Editing a minibinder against a YCII-related domain-containing protein

The target, a YCII-related domain-containing protein from Pseudomonadota, has this sequence: MKFIVLFEDAASAPGDVRQRYMQAHLAFLERHVGVIEAAGPVADVEHKGRDGVWIVDAESVAAVEKLVHEDPFWETGLRASVSILAWRQVYAGGERLI

The starting design is a 91-residue minibinder: QNYPKGPTLPFEKKTGNKILEVFEYPPKDPPPPPGVFYVQITQGGVSNIHRVEVNKEEKEKVKKLVKERKADELEKFLLEIFERNREERRQ

Modelled complex:
Amino acid sequence: MKFIVLFEDAASAPGDVRQRYMQAHLAFLERHVGVIEAAGPVADVEHKGRDGVWIVDAESVAAVEKLVHEDPFWETGLRASVSILAWRQVYAGGERLI
Amino acid sequence: QNYPKGPTLPFEKKTGNKILEVFEYPPKDPPPPPGVFYVQITQGGVSNIHRVEVNKEEKEKVKKLVKERKADELEKFLLEIFERNREERRQ
Repeated sequence: MKFIVLFEDAASAPGDVRQRYMQAHLAFLERHVGVIEAAGPVADVEHKGRDGVWIVDAESVAAVEKLVHEDPFWETGLRASVSILAWRQVYAGGERLI
Repeated sequence: QNYPKGPTLPFEKKTGNKILEVFEYPPKDPPPPPGVFYVQITQGGVSNIHRVEVNKEEKEKVKKLVKERKADELEKFLLEIFERNREERRQ
């Protein structure tokens, strides 16, 4: 099952938290590459609190929640909010899936 | 789910197809404020988790609302604080 995970980062987080934990965060993503299929920052031109995204292939919302909590960024308080959205792919990899 | 929770027992209330969860998880860095609660609302294949920073007085009210099982008031109270946290960040 596919999920889109949207992150809002706390503006009040210490300015160096991302820098200090970036390598641990990247190592975490590498350990989960078969499950977290894509991850990266989002440029939110409307400034609606969307700062990062994951594309996740997992068995359930609970499995996605576990990944969110295991990310080194989570325990630092960097993430102000998280939205976990079930996603039904219509088109991917140059192929129609429906 | 084997996610480690904070020192207080998690609150959970299911109403129809909605699940409200509130749990405490103080951040390691920076040093924690008086308290941090997470409010998770799961409904219809969507889950939203909000990190809510509370002061001492608010933490005691959260504990009271949890003990009294006042799910709707607890949700409203914490989400109002979350919006205040968000507004303060923009200043």

Nothing here comes from measurement: every structure and every effect on binding is predicted.

The binder's fourth strand pairs with a target strand, making backbone hydrogen bonds along the stretch from target Ala80 to Ala86. Alongside, target helices present Glu65 to binder Gln40 and Trp74 to binder Tyr38. The binder's second helix rests Phe82 on target Ser81 and forms a salt bridge from Arg86 to target Glu8.

The first variant changes Ser47 to Ile and His50 to Trp, both in the pairing strand. Ser47 lies against target Ile84, while His50 only grazes target Ala80 and Ser81. Predicted binding is judged better, and this becomes the current lead. Ile47 keeps the backbone bond to target Ile84 and also reaches Val61 and Glu65, whereas Trp50 remains peripheral. The added nonpolar packing probably helps, though the edits are not separated.

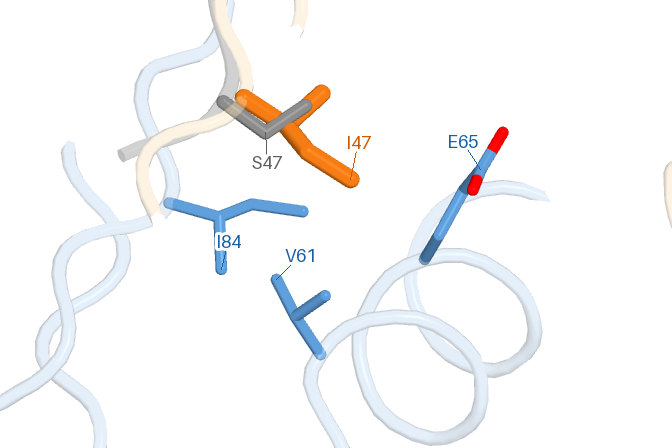
Ser47 to Ile, with the old side chain gray, the new one orange, and target Val61, Glu65 and Ile84 blue. In every panel, a dashed line is a polar contact in that particular model; the text counts only contacts that most of the models share.

In the binder's tail, Arg89 to Leu comes with Arg90 to Asp. Arg89 rests on target Ala10, and Arg90 brushes target Glu8. With these edits, the modelled interaction is badly undermined. The binder shifts, leaving Leu89 on target Ser12. Trading two positive charges for a negative one near target Glu8 may be the trouble.

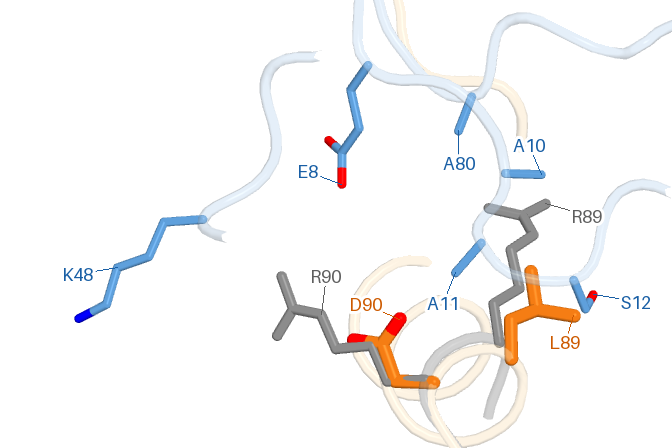
Arg89 to Leu and Arg90 to Asp near target Glu8, Ala10, Ala11 and Ser12.

Next come Ile49 to Val and Arg90 to Tyr. Ile49 pairs with the backbone of target Val82, and Arg90 lies near target Glu8. Predicted binding seems weaker than for the current lead. Val49 keeps the pairing and contacts target Trp74, and Tyr90 finds target His47, so the contacts do not explain the loss.

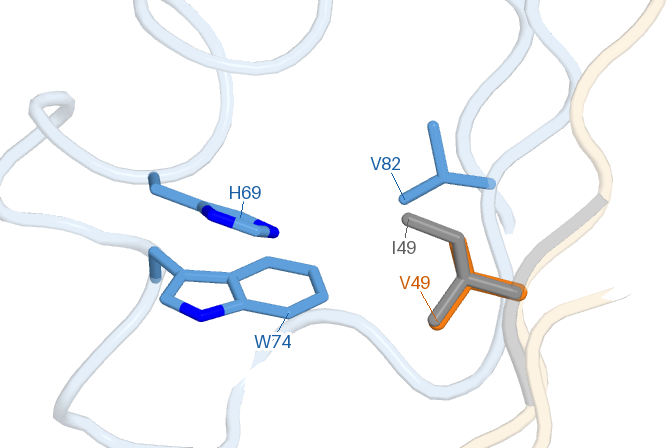
Ile49 to Val beside target His69, Trp74 and Val82.

Arg51 to Asp and Arg86 to Leu replace a strand residue lying on target Gly77 and Ala80 and the helix residue bridging to target Glu8. In the model, the pair appears to compromise binding severely. The binder cannot be placed reliably, so there are no new contacts to read, and neither edit can be singled out.

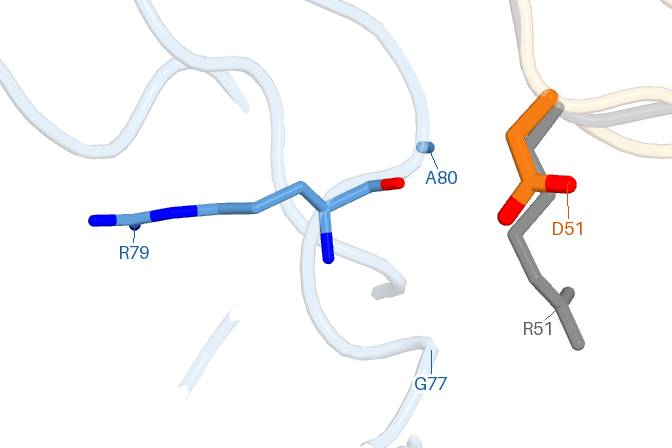
Arg51 to Asp, laid onto the earlier design's pose, with target Gly77, Arg79 and Ala80.

Gln40 to Met, in the third strand, is paired with Trp50 to Leu. Gln40 hydrogen-bonds to target Glu65, and Trp50 skims target Ala80 and Ser81. Computed binding is judged far worse. Met40 touches target Glu65 without the bond, and binder Arg51 and Phe82 lose packing on target Gly77 and Ala80 respectively. Either the amide's bond or the ring's support of its neighbours could matter.

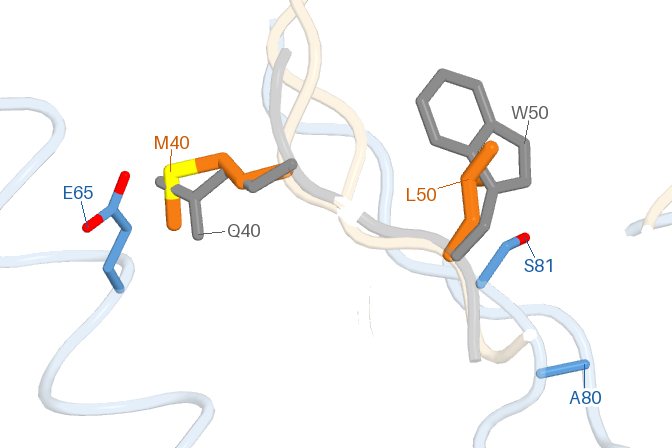
Gln40 to Met and Trp50 to Leu with target Glu65, Ala80 and Ser81.

Tyr3 to Phe and Arg89 to Gly alter loops at opposite ends of the binder, where Tyr3 grazes target His69 and Arg89 meets target Ala10. The predicted interaction is essentially undisturbed, and the current lead stays. Phe3 has no stable contact and Gly89 hardly reaches target Ala11, suggesting that neither original contact contributes much.

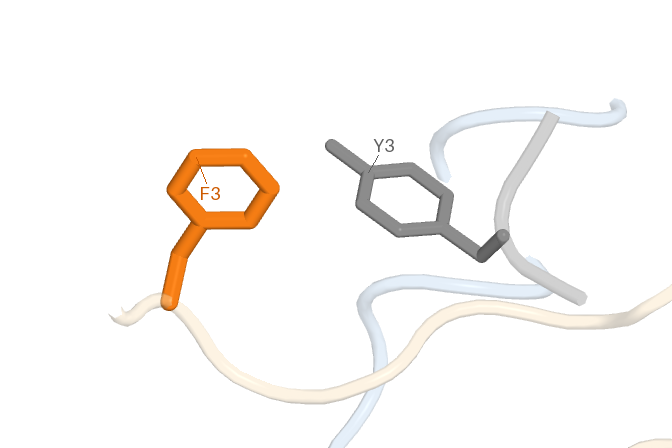
Tyr3 to Phe, with the old binder laid onto the new pose and no target residue close enough to draw.

Pro4 to Ile accompanies Ile47 to Arg. Pro4, in a loop, brushes target His69, while Ile47 sits against target Val61, Glu65 and Ile84. Expected binding is lower than for the current lead. Ile4 makes no lasting contact. Arg47 gains a salt bridge to target Glu65 but loses packing on Ile84, and the charge pair may not repay that loss.

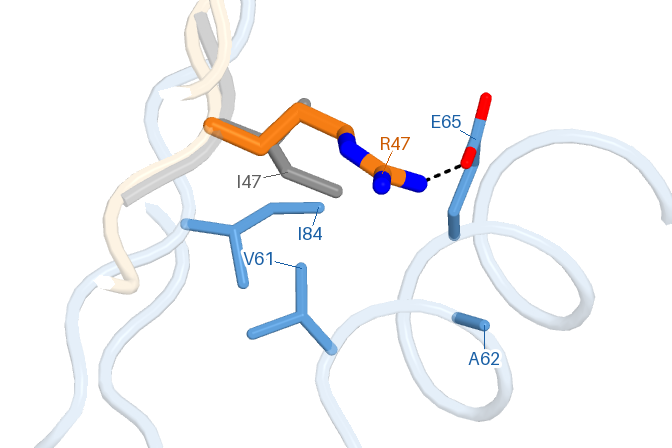
Ile47 to Arg among target Val61, Ala62, Glu65 and Ile84.

Asn48 to Thr and Arg86 to His change two polar contacts, the strand's hydrogen bond to target Ser83 and the helix's salt bridge to target Glu8. Together they appear to weaken predicted binding greatly. No dependable arrangement of the complex emerges, which leaves the cause open.

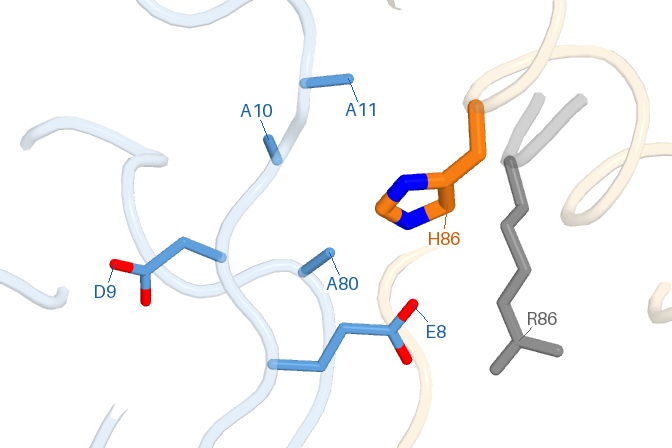
Arg86 to His near target Glu8, Asp9, Ala10 and Ala11.

Pro4 to Gln and Arg89 to Lys return to the loop residues beside target His69 and Ala10. Modelled binding is judged about equivalent, and neither edit is kept. Gln4 still grazes target His69, and Lys89 settles on target Ser12. Both positions look tolerant.

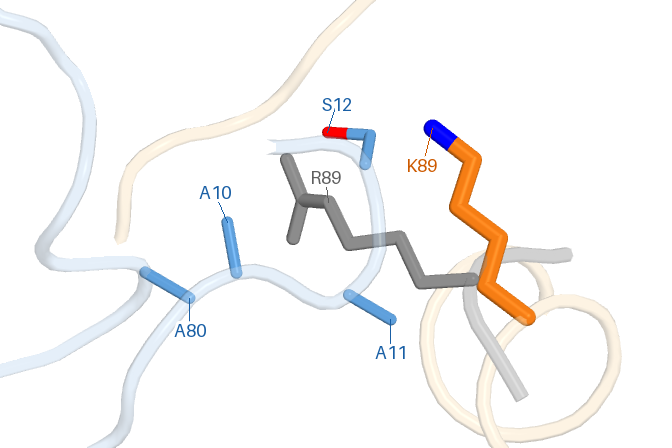
Arg89 to Lys beside target Ala10, Ala11 and Ser12.

Ile19 to Thr comes with Gly45 to Glu. Ile19, in the second strand, has no regular target contact, and Gly45, in the loop entering the pairing strand, skims target Val61, Ile84 and Ala86. The predicted interaction is reinforced, and both edits enter the current lead. Glu45 lies on target Met1, hydrogen-bonds to the backbone of Val61 and pairs with Ala86. Thr19 stays out of contact, so a better anchored loop is the likelier explanation.

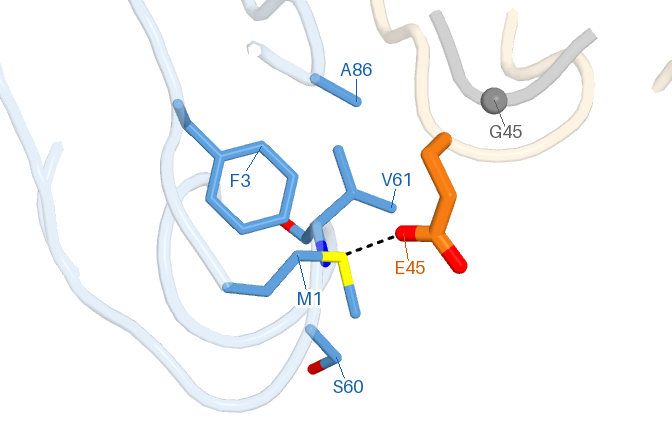
Gly45 to Glu with target Met1, Phe3, Val61 and Ala86.

Glu45 to Gly and Ile47 to Ser restore two starting residues, replacing side chains that between them cover target Met1, Val61, Glu65 and Ile84. Computed binding seems far weaker than for the current lead. Gly45 keeps only glancing contacts, and Ser47 hydrogen-bonds to target Glu65 but leaves Val61. The new bond apparently cannot replace the lost packing and loop anchoring.

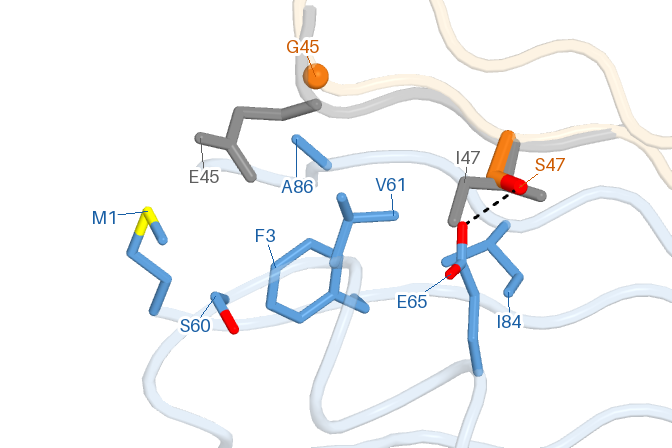
Ile47 to Ser and Glu45 to Gly near target Met1, Val61, Glu65, Ile84 and Ala86.

Ile47 to Ser is now combined with Arg51 to Thr, at opposite ends of the strand. Ile47 covers target Val61, Glu65 and Ile84, and Arg51 covers target Gly77 and Ala80. By prediction, the edits compromise binding. Backbone pairing survives, and Ser47 and Thr51 add hydrogen bonds to target Glu65 and the Arg79 backbone. They no longer reach target Val61 and Gly77, which plausibly costs more.

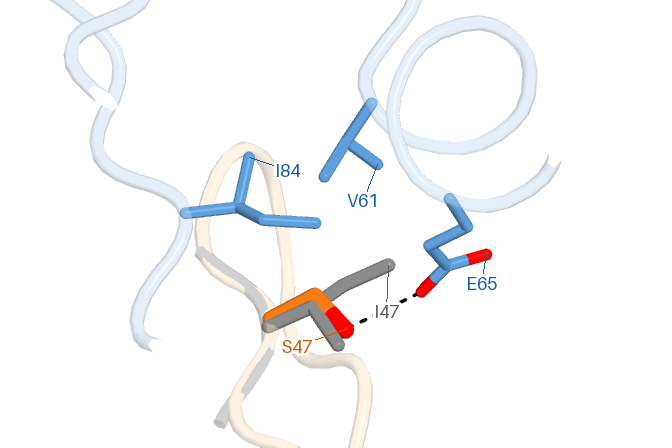
Ile47 to Ser beside target Val61, Glu65 and Ile84.

Val46 to Ala and Arg86 to Val shorten a strand residue resting on target Leu85 and the salt-bridge partner of target Glu8. Predicted binding is judged about the same, and the current lead stands. Both contacts fade, and binder Glu45 loses its backbone bond to target Ala86. The bridge thus seems dispensable here, so its loss alone is a poor explanation for the earlier Arg86 variants.

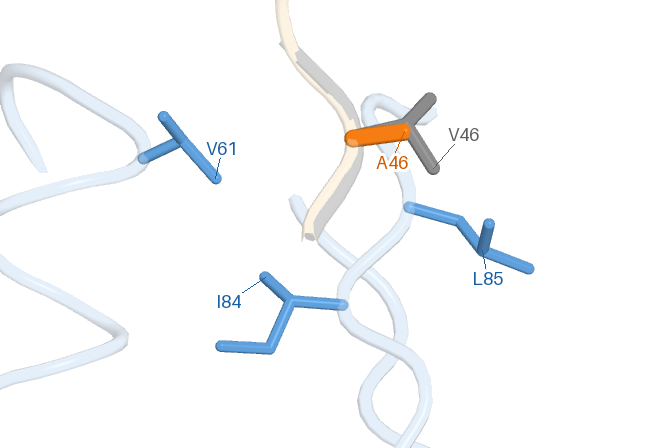
Val46 to Ala with target Val61, Ile84 and Leu85.

Glu45 to Gly is next paired with Asn48 to His. Glu45 engages target Met1, Val61 and Ala86, and Asn48 bonds to target Ser83. The modelled interaction is undermined. His48 preserves its hydrogen bond while Gly45 gives up the loop's firm contacts, pointing to position 45 as the probable cause.

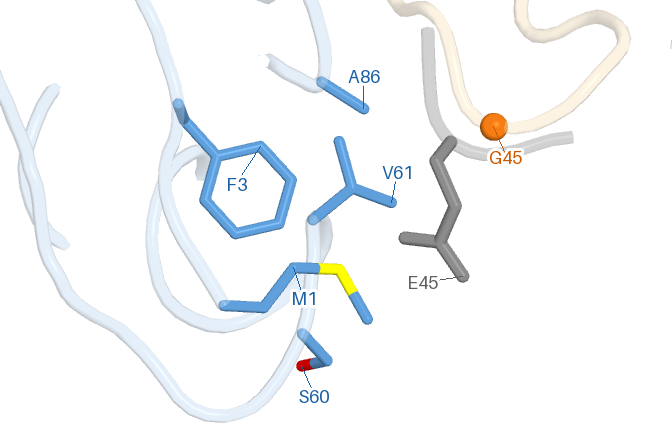
Glu45 to Gly near target Met1, Phe3, Val61 and Ala86.

Ile47 to Val and Arg51 to Lys alter the strand residues lying on target Val61, Glu65 and Ile84 and on target Gly77 and Ala80. Expected binding falls below that of the current lead. Val47 no longer reaches target Glu65, Lys51 trades packing on target Gly77 for a bond to its backbone, and binder Phe82 leaves target Ala80. Reduced packing may outweigh a salt bridge gained between binder Asp29 and target Arg20.

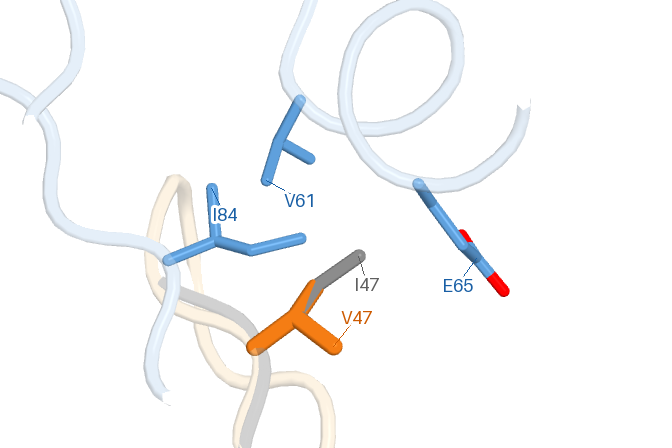
Ile47 to Val with target Val61, Glu65 and Ile84.

Tyr25 to Phe and Glu45 to Met both fall in loops. Tyr25 touches and hydrogen-bonds to target Trp74, and Glu45 engages target Met1, Val61 and Ala86. In the prediction, the pair appears neutral, and it is not carried forward. The hydrogen bonds go, but Phe25 stays on target Trp74 and Met45 lies against target Met1 and Ala86. Position 45 apparently need not be charged.

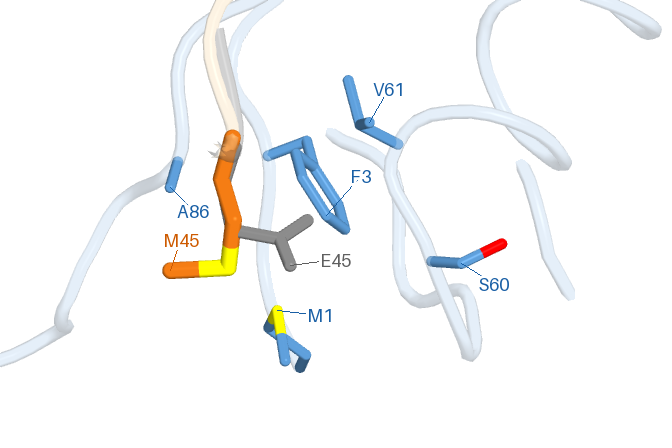
Glu45 to Met beside target Met1, Phe3, Val61 and Ala86.

Pro34 to Met changes a loop residue without stable target contact, while Glu45 to Asp shortens the side chain reaching target Met1 and Val61. Computed binding is judged better, and this becomes the current lead. Met34 also lacks stable contact, Asp45 retains only the backbone bond to target Ala86, and binder Tyr25 loses its bond to target Trp74. The contacts do not explain the gain; altered loop geometry is one possibility.

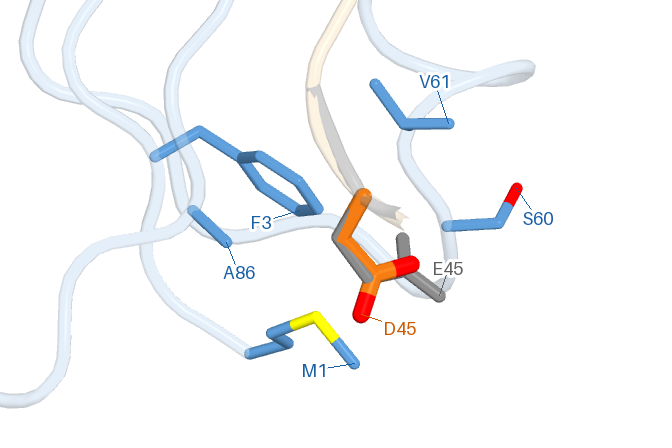
Glu45 to Asp with target Met1, Phe3, Val61 and Ala86.

Ile49 to His and Phe82 to Tyr add polar groups where the strand meets target Trp74 and the helix meets target Ala80 and Ser81. With these edits, the predicted interaction is weakened. Tyr82 gains hydrogen bonds to target Glu8 and Ser81, and His49 still touches target Trp74, but binder Tyr38 loses that ring. Burying polar groups may cost more than the new bonds return.

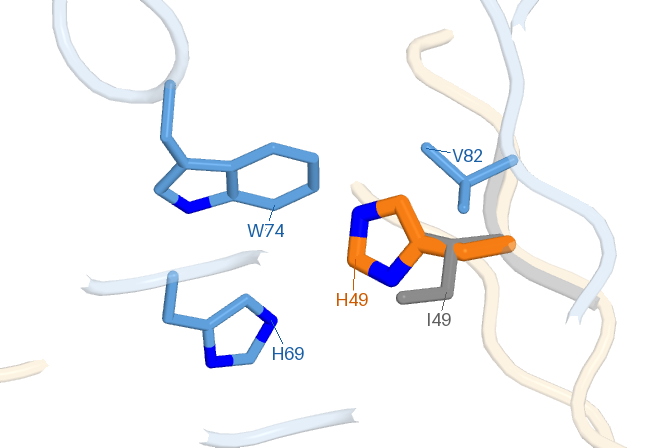
Ile49 to His near target His69, Trp74 and Val82.

Tyr38 to Met replaces the third-strand ring resting on target Trp74, and Arg86 to Lys changes the partner of target Glu8. Modelled binding seems lower than for the current lead. Both contacts persist, but binder Arg89 loses its own salt bridge to target Glu8. That loss, or a poorer fit of methionine against the tryptophan, could be responsible.

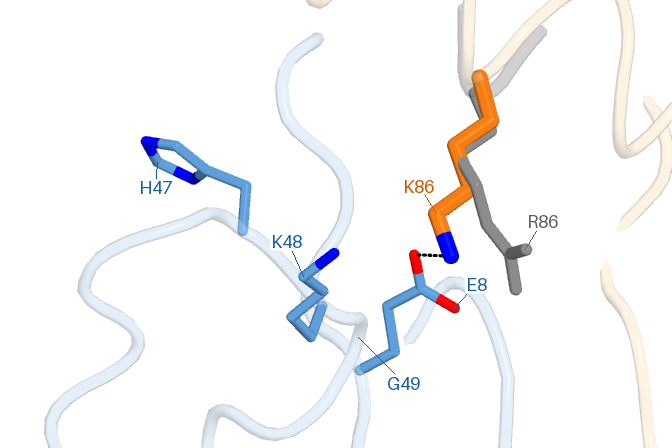
Arg86 to Lys with target Glu8, His47, Lys48 and Gly49.

The best design overall is predicted to bind far better than the start. It carries Ile19 to Thr, Pro34 to Met, Gly45 to Asp, Ser47 to Ile and His50 to Trp.

Its sequence is: QNYPKGPTLPFEKKTGNKTLEVFEYPPKDPPPPMGVFYVQITQGDVINIWRVEVNKEEKEKVKKLVKERKADELEKFLLEIFERNREERRQ

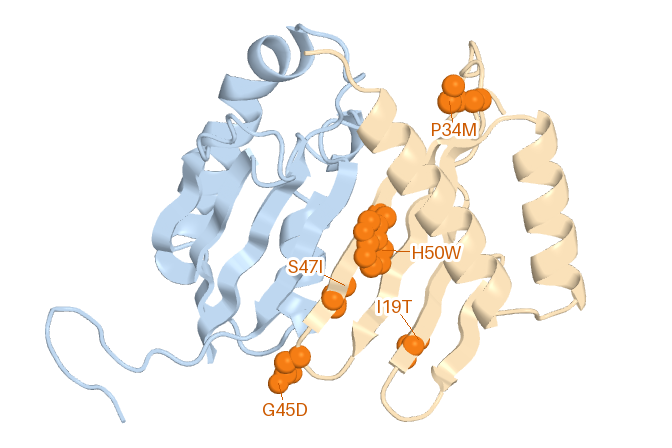
The final complex, with the target pale blue, the binder pale orange and the side chains that differ from the start as orange spheres.

For this target, the predictions favor a binder whose residues 45, 47, 49 and 51 pair with the backbone of target Ala86, Ile84, Val82 and Ala80. The clearest preference is for isoleucine at 47, nonpolar and large enough to span target Val61, Glu65 and Ile84; variants with Ser, Val or Arg there all do worse. Position 45 favors a side chain over glycine, with Asp in the best design and Glu or Met also serviceable.

Because edits came in pairs, the other preferences are less certain. The predictions favor keeping binder Ile49 and Tyr38 on target Trp74, Arg51 along target Gly77 and Ala80, and aromatic Trp50 and Phe82 at target Ser81. They also favor hydrogen-bonding side chains at binder 40 and 48, facing target Glu65 and Ser83. Binder positions 3, 4, 46 and 89 allow some latitude, as does 86 in one pairing. The changes to avoid are acidic replacements for Arg51 or Arg90, and polar substitutions that gain a hydrogen bond or salt bridge at the expense of packing along the strand.